# Substitutions in a minibinder against a HEPN domain-containing protein

The target is a HEPN domain-containing protein from the Patescibacteria group.

Target sequence: MAKLSTKRRYNQSDVSGWIKQAEDDWSWAKASFREKEYKGACFVAHQLAEKSLKALIFALTPKFAPTDLKKLHTHDLFSLTKQVEAGLGKCPAVVRRACEVLNDYYMSSRYPDVHEAVGEYTAELAEKALKLALAVFKFAKKELALAKISK

Starting binder sequence: SQVVRLAAEWLDTEEQKRHAAAIVALYDQAKSNAELKELLRDYFEANGVSKDDQRYLVNVFLSVFSNDDDLSEEEKKQIIAIMLQMLFIINQ

Predicted structure:
């Protein structure tokens, strides 16, 4: 195993593609917030965080087994942060907490009972969601830059 | 129970594991969703479980629900009920 270990690789177009989509999501979240579409802004904020984490997981995983692909096909930000931690050790607490909050907005869009439990989508809630998603996005971009250097 | 055991795999500390086990036990005790909510609220207050820690526990139950294909229909209902009542508490 020692001599035949391959260098870790990620598909640059896949990672770049996820990041471009995340940038588009950030623009869409801001536009939704400006138009007072607060539920939509919160959902897009969740999507921004999801794409950010998936881009990072792709960069950290040199080869995908079928079970790795299944784990990546999720919208659960908590599960995705655990996958990032497997590659990096630890996520910063601020990033983990952001993902824990943003998970509500995926679940509420999918499950009517969760939607009721989340309550009213206010400007304050949407602004918080945008700030949380941006923190996750910035973290992912920083770690992707570090992963490129370690190649 | 299987839910408690699976939740423990996502949890970091023994304190968190004790809370998860207690939450599941409160579900077994409750006779309605309204009673479950009040039992959970009283538990979190008595044990000093912050809203941040409550949200962490919700996310653990969500991950068990979302990532374990072998859950029975009864276990799925249990997890959803627990998560929903905790979300009502957190968002009020």
């Amino acid at each position: 195993m020692a001599k035949l270990s391959t260098k870790r690789r990620y598909n640059q177009s896949d990672v770049s593609g996820w990041i471009k989509q995340a940038e588009d999501d950030w623009s869409w979240a801001k536009a939704s917030f400006r138009e007072k579409e607060y539920k939509g802004a919160c959902f897009v904020a969740h999507q921004l965080a999801e794409k950010s984490l998936k881009a990072l997981i792709f960069a950290l995983t040199p080869k995908f087994a079928p079970t790795d692909l299944k784990k990546l096909h999720t919208h659960d930000l908590f599960s995705l942060t655990k996958q990032v931690e497997a590659g990096l050790g630890k996520c910063p607490a601020v990033v983990r907490r952001a993902c824990e909050v943003l998970n509500d907005y995926y679940m509420s869009s999918r499950y009517p009972d969760v939607h009721e439990a989340v309550g009213e989508y206010t400007a304050e809630l949407a602004e918080k969601a945008l700030k949380l998603a941006l923190a996750v996005f910035k973290f992912a971009k920083k770690e992707l830059a570090l992963a490129k250097i370690s190649k | 129970s299987q839910v408690v055991r699976l939740a423990a795999e996502w949890l970091d500390t023994e304190e968190q594991k004790r809370h998860a086990a207690a939450i599941v036990a409160l579900y077994d005790q409750a006779k309605s969703n309204a009673e479950l909510k009040e039992l959970l609220r009283d538990y979190f207050e008595a044990n000093g479980v912050s809203k941040d820690d409550q949200r962490y526990l919700v996310n653990v139950f969500l991950s068990v629900f979302s990532n374990d294909d072998d859950l029975s229909e009864e276990e799925k209902k249990q997890i959803i009920a627990i998560m929903l009542q905790m979300l009502f508490i957190i968002n009020q």

All structures and binding effects described here come from computation rather than measurement.

## Candidate 1: L62→Q

L62, in helix 4 of the binder, rests against the target's M107. The binder carrying L62→Q is predicted to underperform the parent sequence by a wide margin. No reliable binding arrangement emerges. A polar amide is probably a poor substitute for leucine against the nonpolar side chain of methionine.

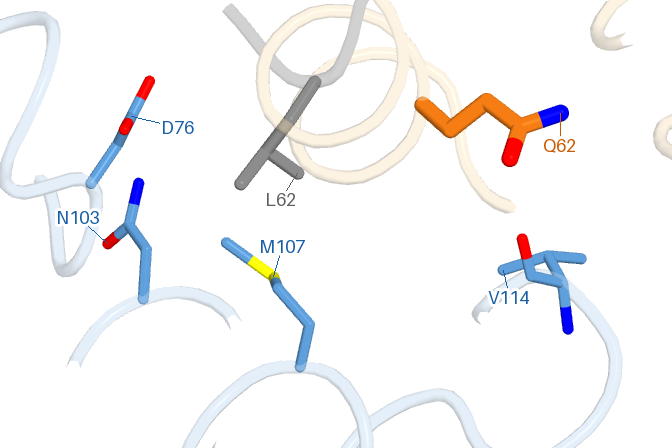
L62→Q near the target's D76, N103, M107 and V114, with the old side chain gray, the new one orange and target residues blue. Each close-up shows one of several predicted models, with close polar atoms joined by dashes; the text goes by what most predictions agree on, which may be fewer bonds.

## Candidate 2: L62→E + L84→V

Binder L62 touches the target's M107, while L84, in helix 5, lies against target D113 and V114. This variant shows greatly reduced predicted binding, and its position on the target is uncertain. Glutamate puts a charge at a hydrophobic contact and valine shortens the reach of position 84, but their effects cannot be separated.

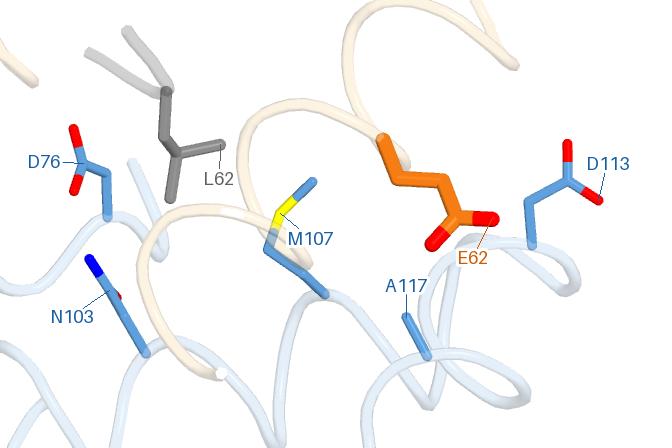
L62→E, overlaid on the parent's pose, with target D76, N103, M107, D113 and A117.

## Candidate 3: L84→K

Lysine replaces the binder leucine that meets target D113 and V114. The computed outcome is a steep decline in binding, with no dependable model of the complex. Lysine might seem suited to an acidic neighbor, and the contacts do not explain why it fares poorly in this parent sequence.

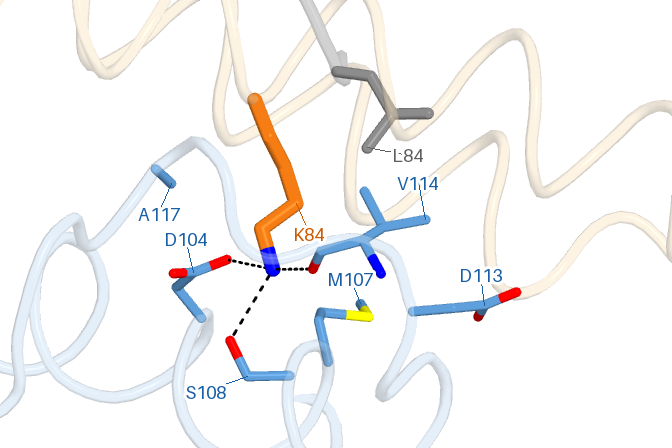
L84→K with target D104, M107, S108, D113, V114 and A117.

## Candidate 4: F65→L

F65, in binder helix 4, only grazes the target's Y111. With F65→L, the binder is expected to bind much more tightly, and this candidate becomes the parent sequence.

L65 now sits against Y111. Elsewhere, binder M83 gains contact with target M107, and binder D52 with target R97. The smaller, more adaptable leucine may let the helices settle closer to the target than the rigid ring allows.

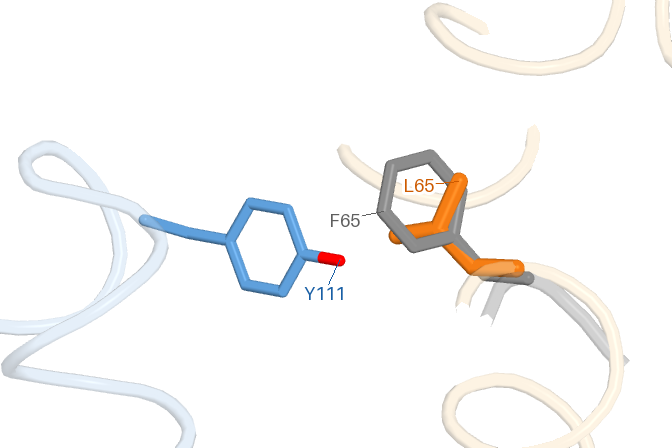
F65→L beside target Y111.

## Candidate 5: W10→L + L62→K

W10, in binder helix 1, covers target F78, S79 and K82 and forms a backbone hydrogen bond to K82. Binder L62 now nestles among target N103, Y106, M107 and Y111. The predicted verdict is a large loss, and the binder finds no well-defined placement. Removing a broad aromatic surface and introducing a charge among largely nonpolar neighbors could each be responsible.

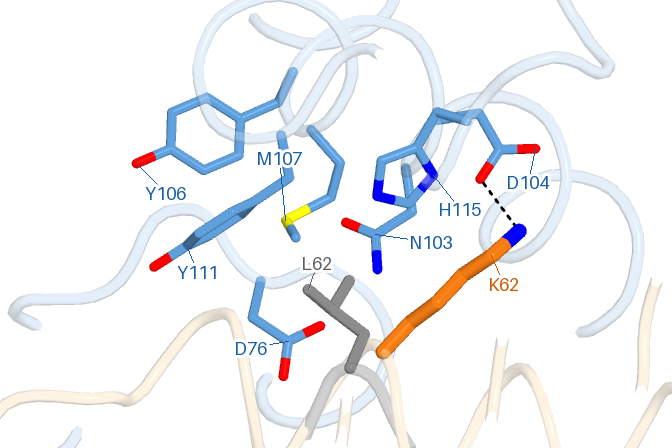
L62→K with target D76, N103, D104, Y106, M107, Y111 and H115.

## Candidate 6: V60→F

V60, in binder helix 4, contacts the target's F78. For the V60→F variant, predicted binding deteriorates.

F60 still touches F78, but the binder shifts. Its D12 trades a salt bridge with target K82 for one with R96, and its Y56 hydrogen-bonds to R96. Binder D52 loses its hold on target R97, while binder R55 approaches that like-charged residue. The ring appears too bulky for the original fit.

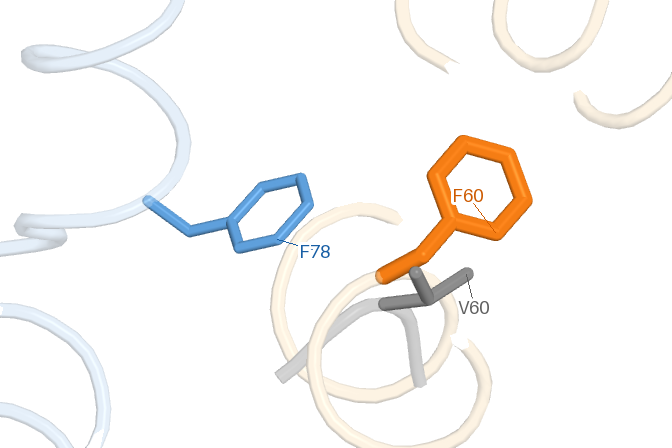
V60→F beside target F78.

## Candidate 7: N91→D

N91, near the end of binder helix 5, hydrogen-bonds to the backbone of target A117. The binder carrying N91→D is predicted to fall far short of the parent sequence, and no trustworthy pose results. Aspartate keeps asparagine's shape but cannot donate a side-chain hydrogen bond, and its charge may be unwelcome on this acidic surface.

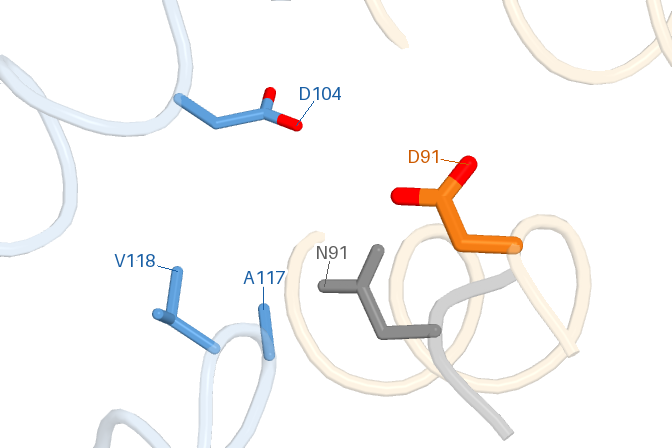
N91→D with target D104, A117 and V118.

## Candidate 8: V60→A + L87→K

Binder V60 leans on target F78, and L87, in helix 5, on target V114. The variant shows essentially unchanged predicted binding, so the parent sequence stays.

A60 scarcely reaches F78. K87 lies along target M107, V114 and A117 and forms a salt bridge with D104. Meanwhile, the bridges from binder R55 to target D104 and from binder D53 to target R97 disappear. Gains and losses may cancel, with K87 taking over R55's partner.

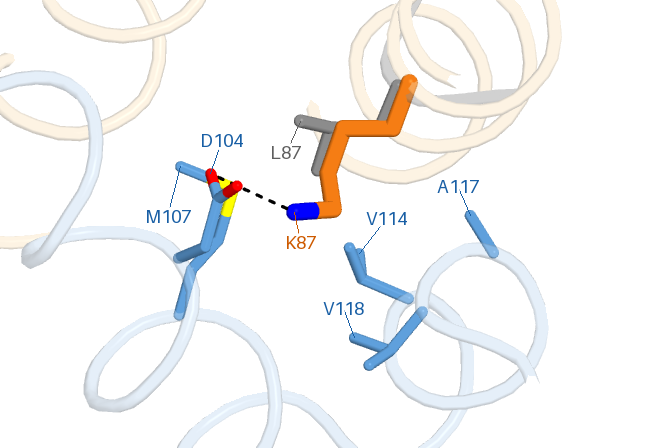
L87→K with target D104, M107, V114, A117 and V118.

## Candidate 9: N59→Y

N59, in binder helix 4, touches target F78 and E100 and hydrogen-bonds to N103 and the E100 backbone. The modelled result of N59→Y is a severe decline in binding, leaving the complex poorly defined. Tyrosine is probably too large to fit here and reproduce the compact amide's hydrogen bonds.

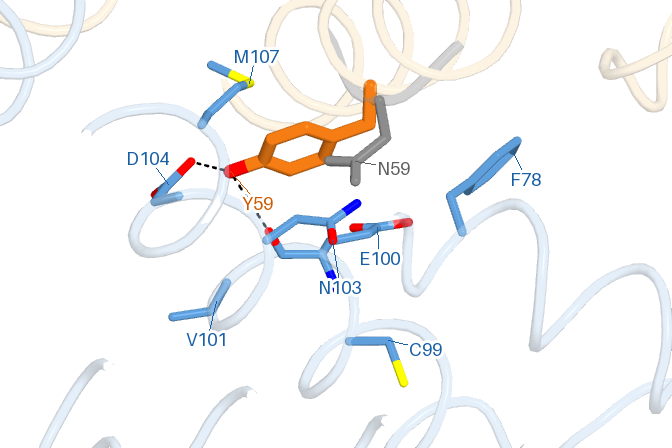
N59→Y with target F78, C99, E100, V101, N103, D104 and M107.

## Candidate 10: D12→E + D53→E

The binder's loop residue D12 forms a salt bridge with target K82, and D53, in helix 4, forms one with target R97. With both lengthened to glutamate, the binder is expected to bind much less tightly. No convincing placement is found. Because charge is preserved, side-chain geometry may matter, though either substitution could be the cause.

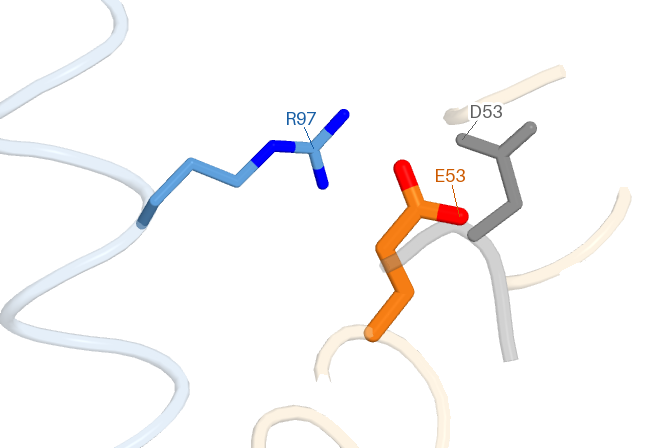
D53→E, overlaid on the parent's pose, beside target R97.

## Candidate 11: N67→H

N67, in binder helix 4, has no consistent contact with the target. The computed verdict on N67→H is a heavy loss of binding, with no reliable docking arrangement. The contacts offer no explanation, and the case shows that a position without a partner is not necessarily free to vary.

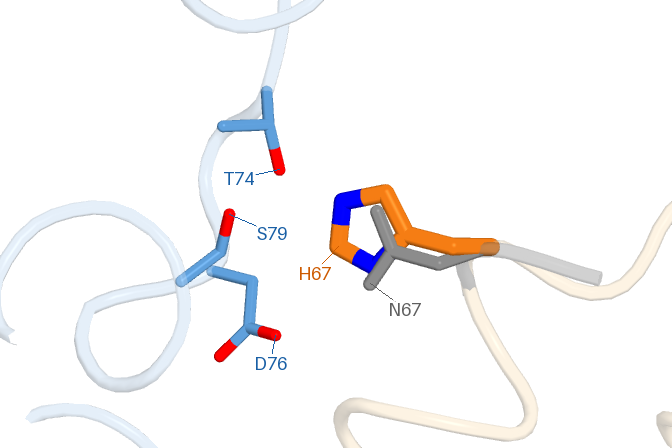
N67→H with target T74, D76 and S79.

## Candidate 12: L62→Y + N91→D

Binder L62 contacts target N103, Y106, M107 and Y111, and binder N91 bonds to the target's A117 backbone. For this variant, binding is predicted to deteriorate sharply.

Y62 touches only D76 and M107, and binder V58 loses contact with M107. D91 sits near the target's D104, where like charges repel. That repulsion is consistent with the result for N91→D alone, although the tyrosine may also contribute.

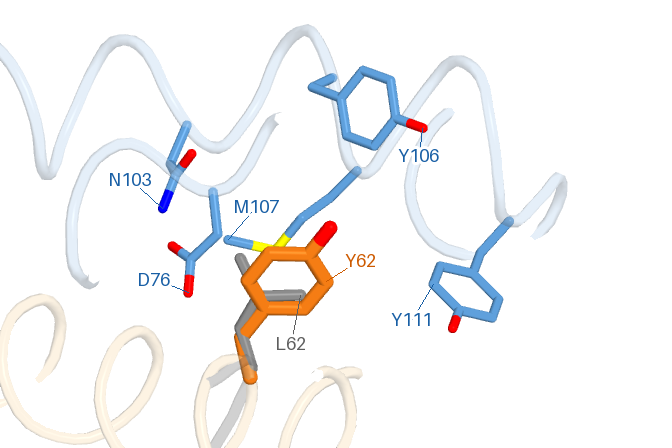
L62→Y with target D76, N103, Y106, M107 and Y111.

## Candidate 13: V60→T

Threonine replaces the binder valine that rests on target F78. The binder carrying V60→T is predicted to perform far worse than the parent sequence, and its pose is uncertain. The two residues are similar in size, so the hydroxyl is the likely difficulty. Together with the phenylalanine and alanine variants, this suggests a preference for small, nonpolar side chains.

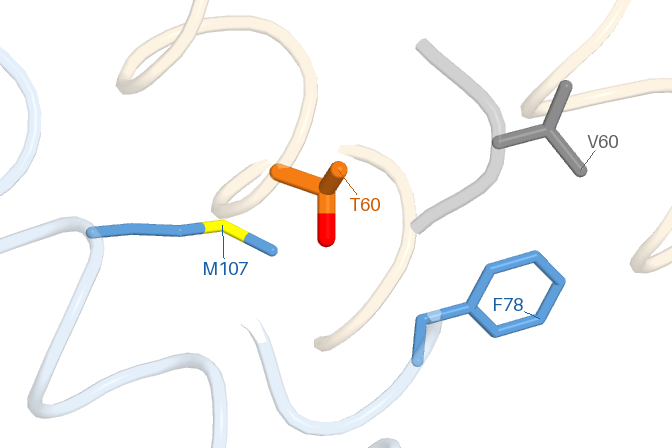
V60→T, overlaid on the parent's pose, with target F78 and M107.

## Candidate 14: Y56→H + L84→K

Y56, in binder helix 4, lies against target F78 and E100 and hydrogen-bonds to K82. Binder L84 contacts target D113. The variant shows improved predicted binding and becomes the parent sequence, retaining F65→L.

H56 keeps the F78 and E100 contacts and hydrogen-bonds to E100 instead. K84 stretches along D113, V114 and E116, bonding to the D113 backbone and forming a salt bridge with E116. Binder N91 gains a hydrogen bond to target D104. At target R97, binder D52 exchanges its backbone hydrogen bond for a salt bridge, while D53 loses its bridge.

Both new residues plausibly complement the acidic surface, but neither can take sole credit. L84→K alone fared badly in the starting binder, so its effect seems to depend on the surrounding sequence.

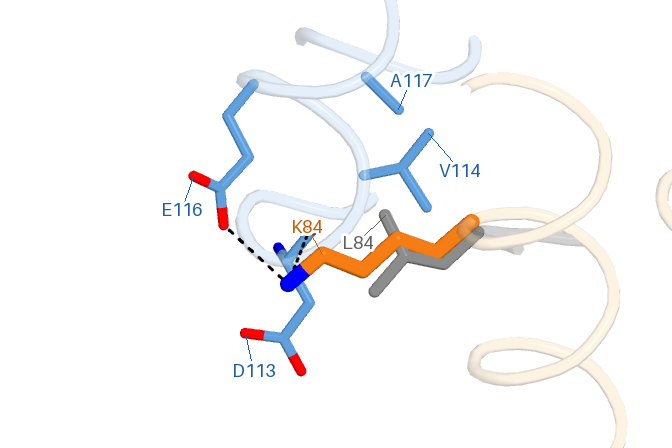
L84→K with target D113, V114, E116 and A117.

## Candidate 15: K84→T

Binder K84 spans target D113, V114 and E116, making a hydrogen bond and a salt bridge. Replacing it with threonine produces no appreciable change in computed binding, and the parent sequence is kept.

T84 touches only D113. Binder L87 gains target M107, while binder L62 loses target Y111 and binder N91 loses its bond to target D104. The lysine's salt bridge therefore seems dispensable, which hints that H56 matters to the preceding gain.

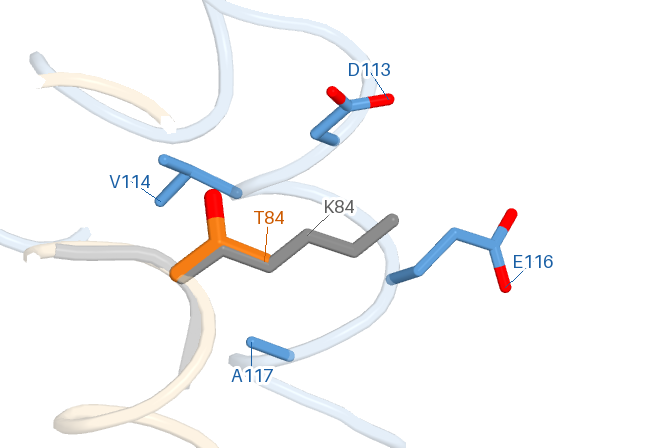
K84→T with target D113, V114, E116 and A117.

## Candidate 16: W10→Y + L62→Y

Binder W10 contacts target F78, S79 and K82, and binder L62 now touches target D76, N103, Y106, M107 and Y111. With two tyrosines in their place, the binder is expected to bind less tightly.

Y10 retains only F78, and Y62 loses Y106. Binder K84 also loses its backbone hydrogen bond to target D113 and its packing against V114 and E116. Reduced coverage at either substituted position could explain the decline.

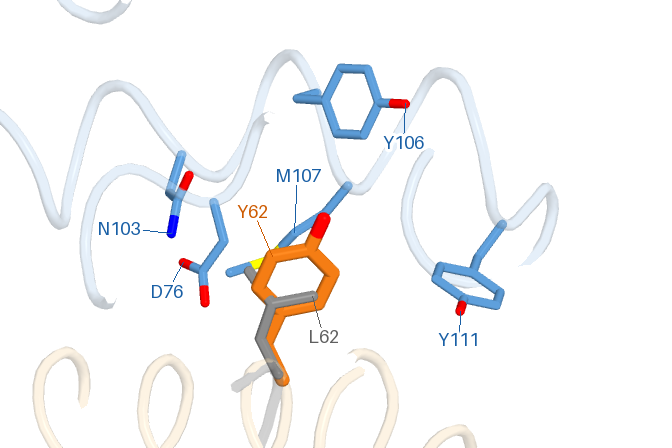
L62→Y with target D76, N103, Y106, M107 and Y111.

## Candidate 17: R55→K

R55, in binder helix 4, lies against target E100 and V101 and forms a salt bridge with D104. The predicted verdict on R55→K is neutral, and the parent sequence remains.

K55 keeps E100 and the salt bridge but loses V101. Binder K84 releases target V114, and binder N91 no longer bonds to D104. Either positive side chain appears adequate here.

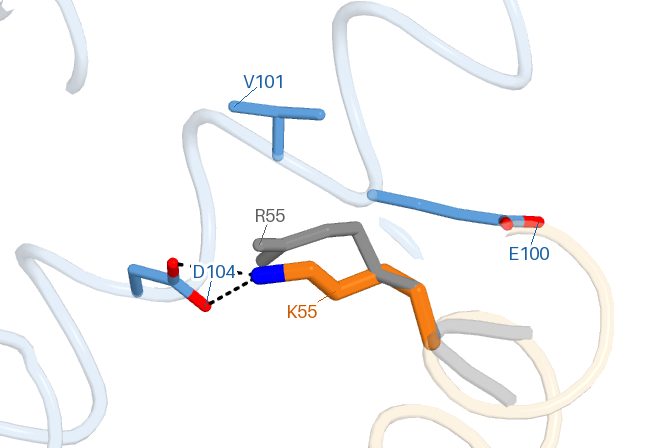
R55→K with target E100, V101 and D104.

## The resulting design and what the target favors

The best design is candidate 14, carrying Y56→H + F65→L + L84→K. It is predicted to bind far better than the starting binder, with a confidently modelled interface.

Final binder sequence: SQVVRLAAEWLDTEEQKRHAAAIVALYDQAKSNAELKELLRDYFEANGVSKDDQRHLVNVFLSVLSNDDDLSEEEKKQIIAIMKQMLFIINQ

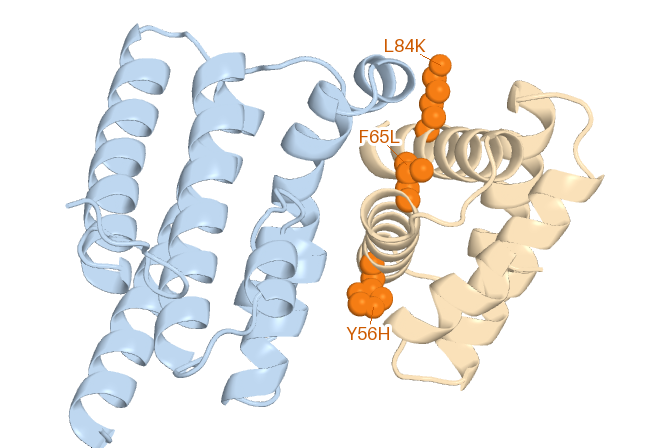
The whole final complex, with the target pale blue, the binder pale orange and side chains that differ from the start as orange spheres.

The predictions favor moderately sized nonpolar side chains along binder helix 4: L62 against target M107 and its neighbors, L65 against target Y111, and a small residue such as V60 against target F78. Binder W10 adds broad coverage around F78, although it was only replaced alongside other substitutions. The clearest single gain is leucine in place of phenylalanine at 65.

Around these contacts, the predictions favor hydrogen-bond donors and complementary charges. Binder N59 and H56 engage target E100, N91 bonds to the target's A117 backbone, and arginine or lysine at 55 pairs with target D104. Binder aspartates 12 and 52 meet target K82 and R97. In the final background, position 84 accepts lysine or threonine.

The predictions disfavor polar or charged replacements at binder position 62, a hydroxyl or large ring at 60, tyrosine at 59, histidine at 67, the paired lengthening of aspartates 12 and 53, and a negative charge at 91 near the target's D104.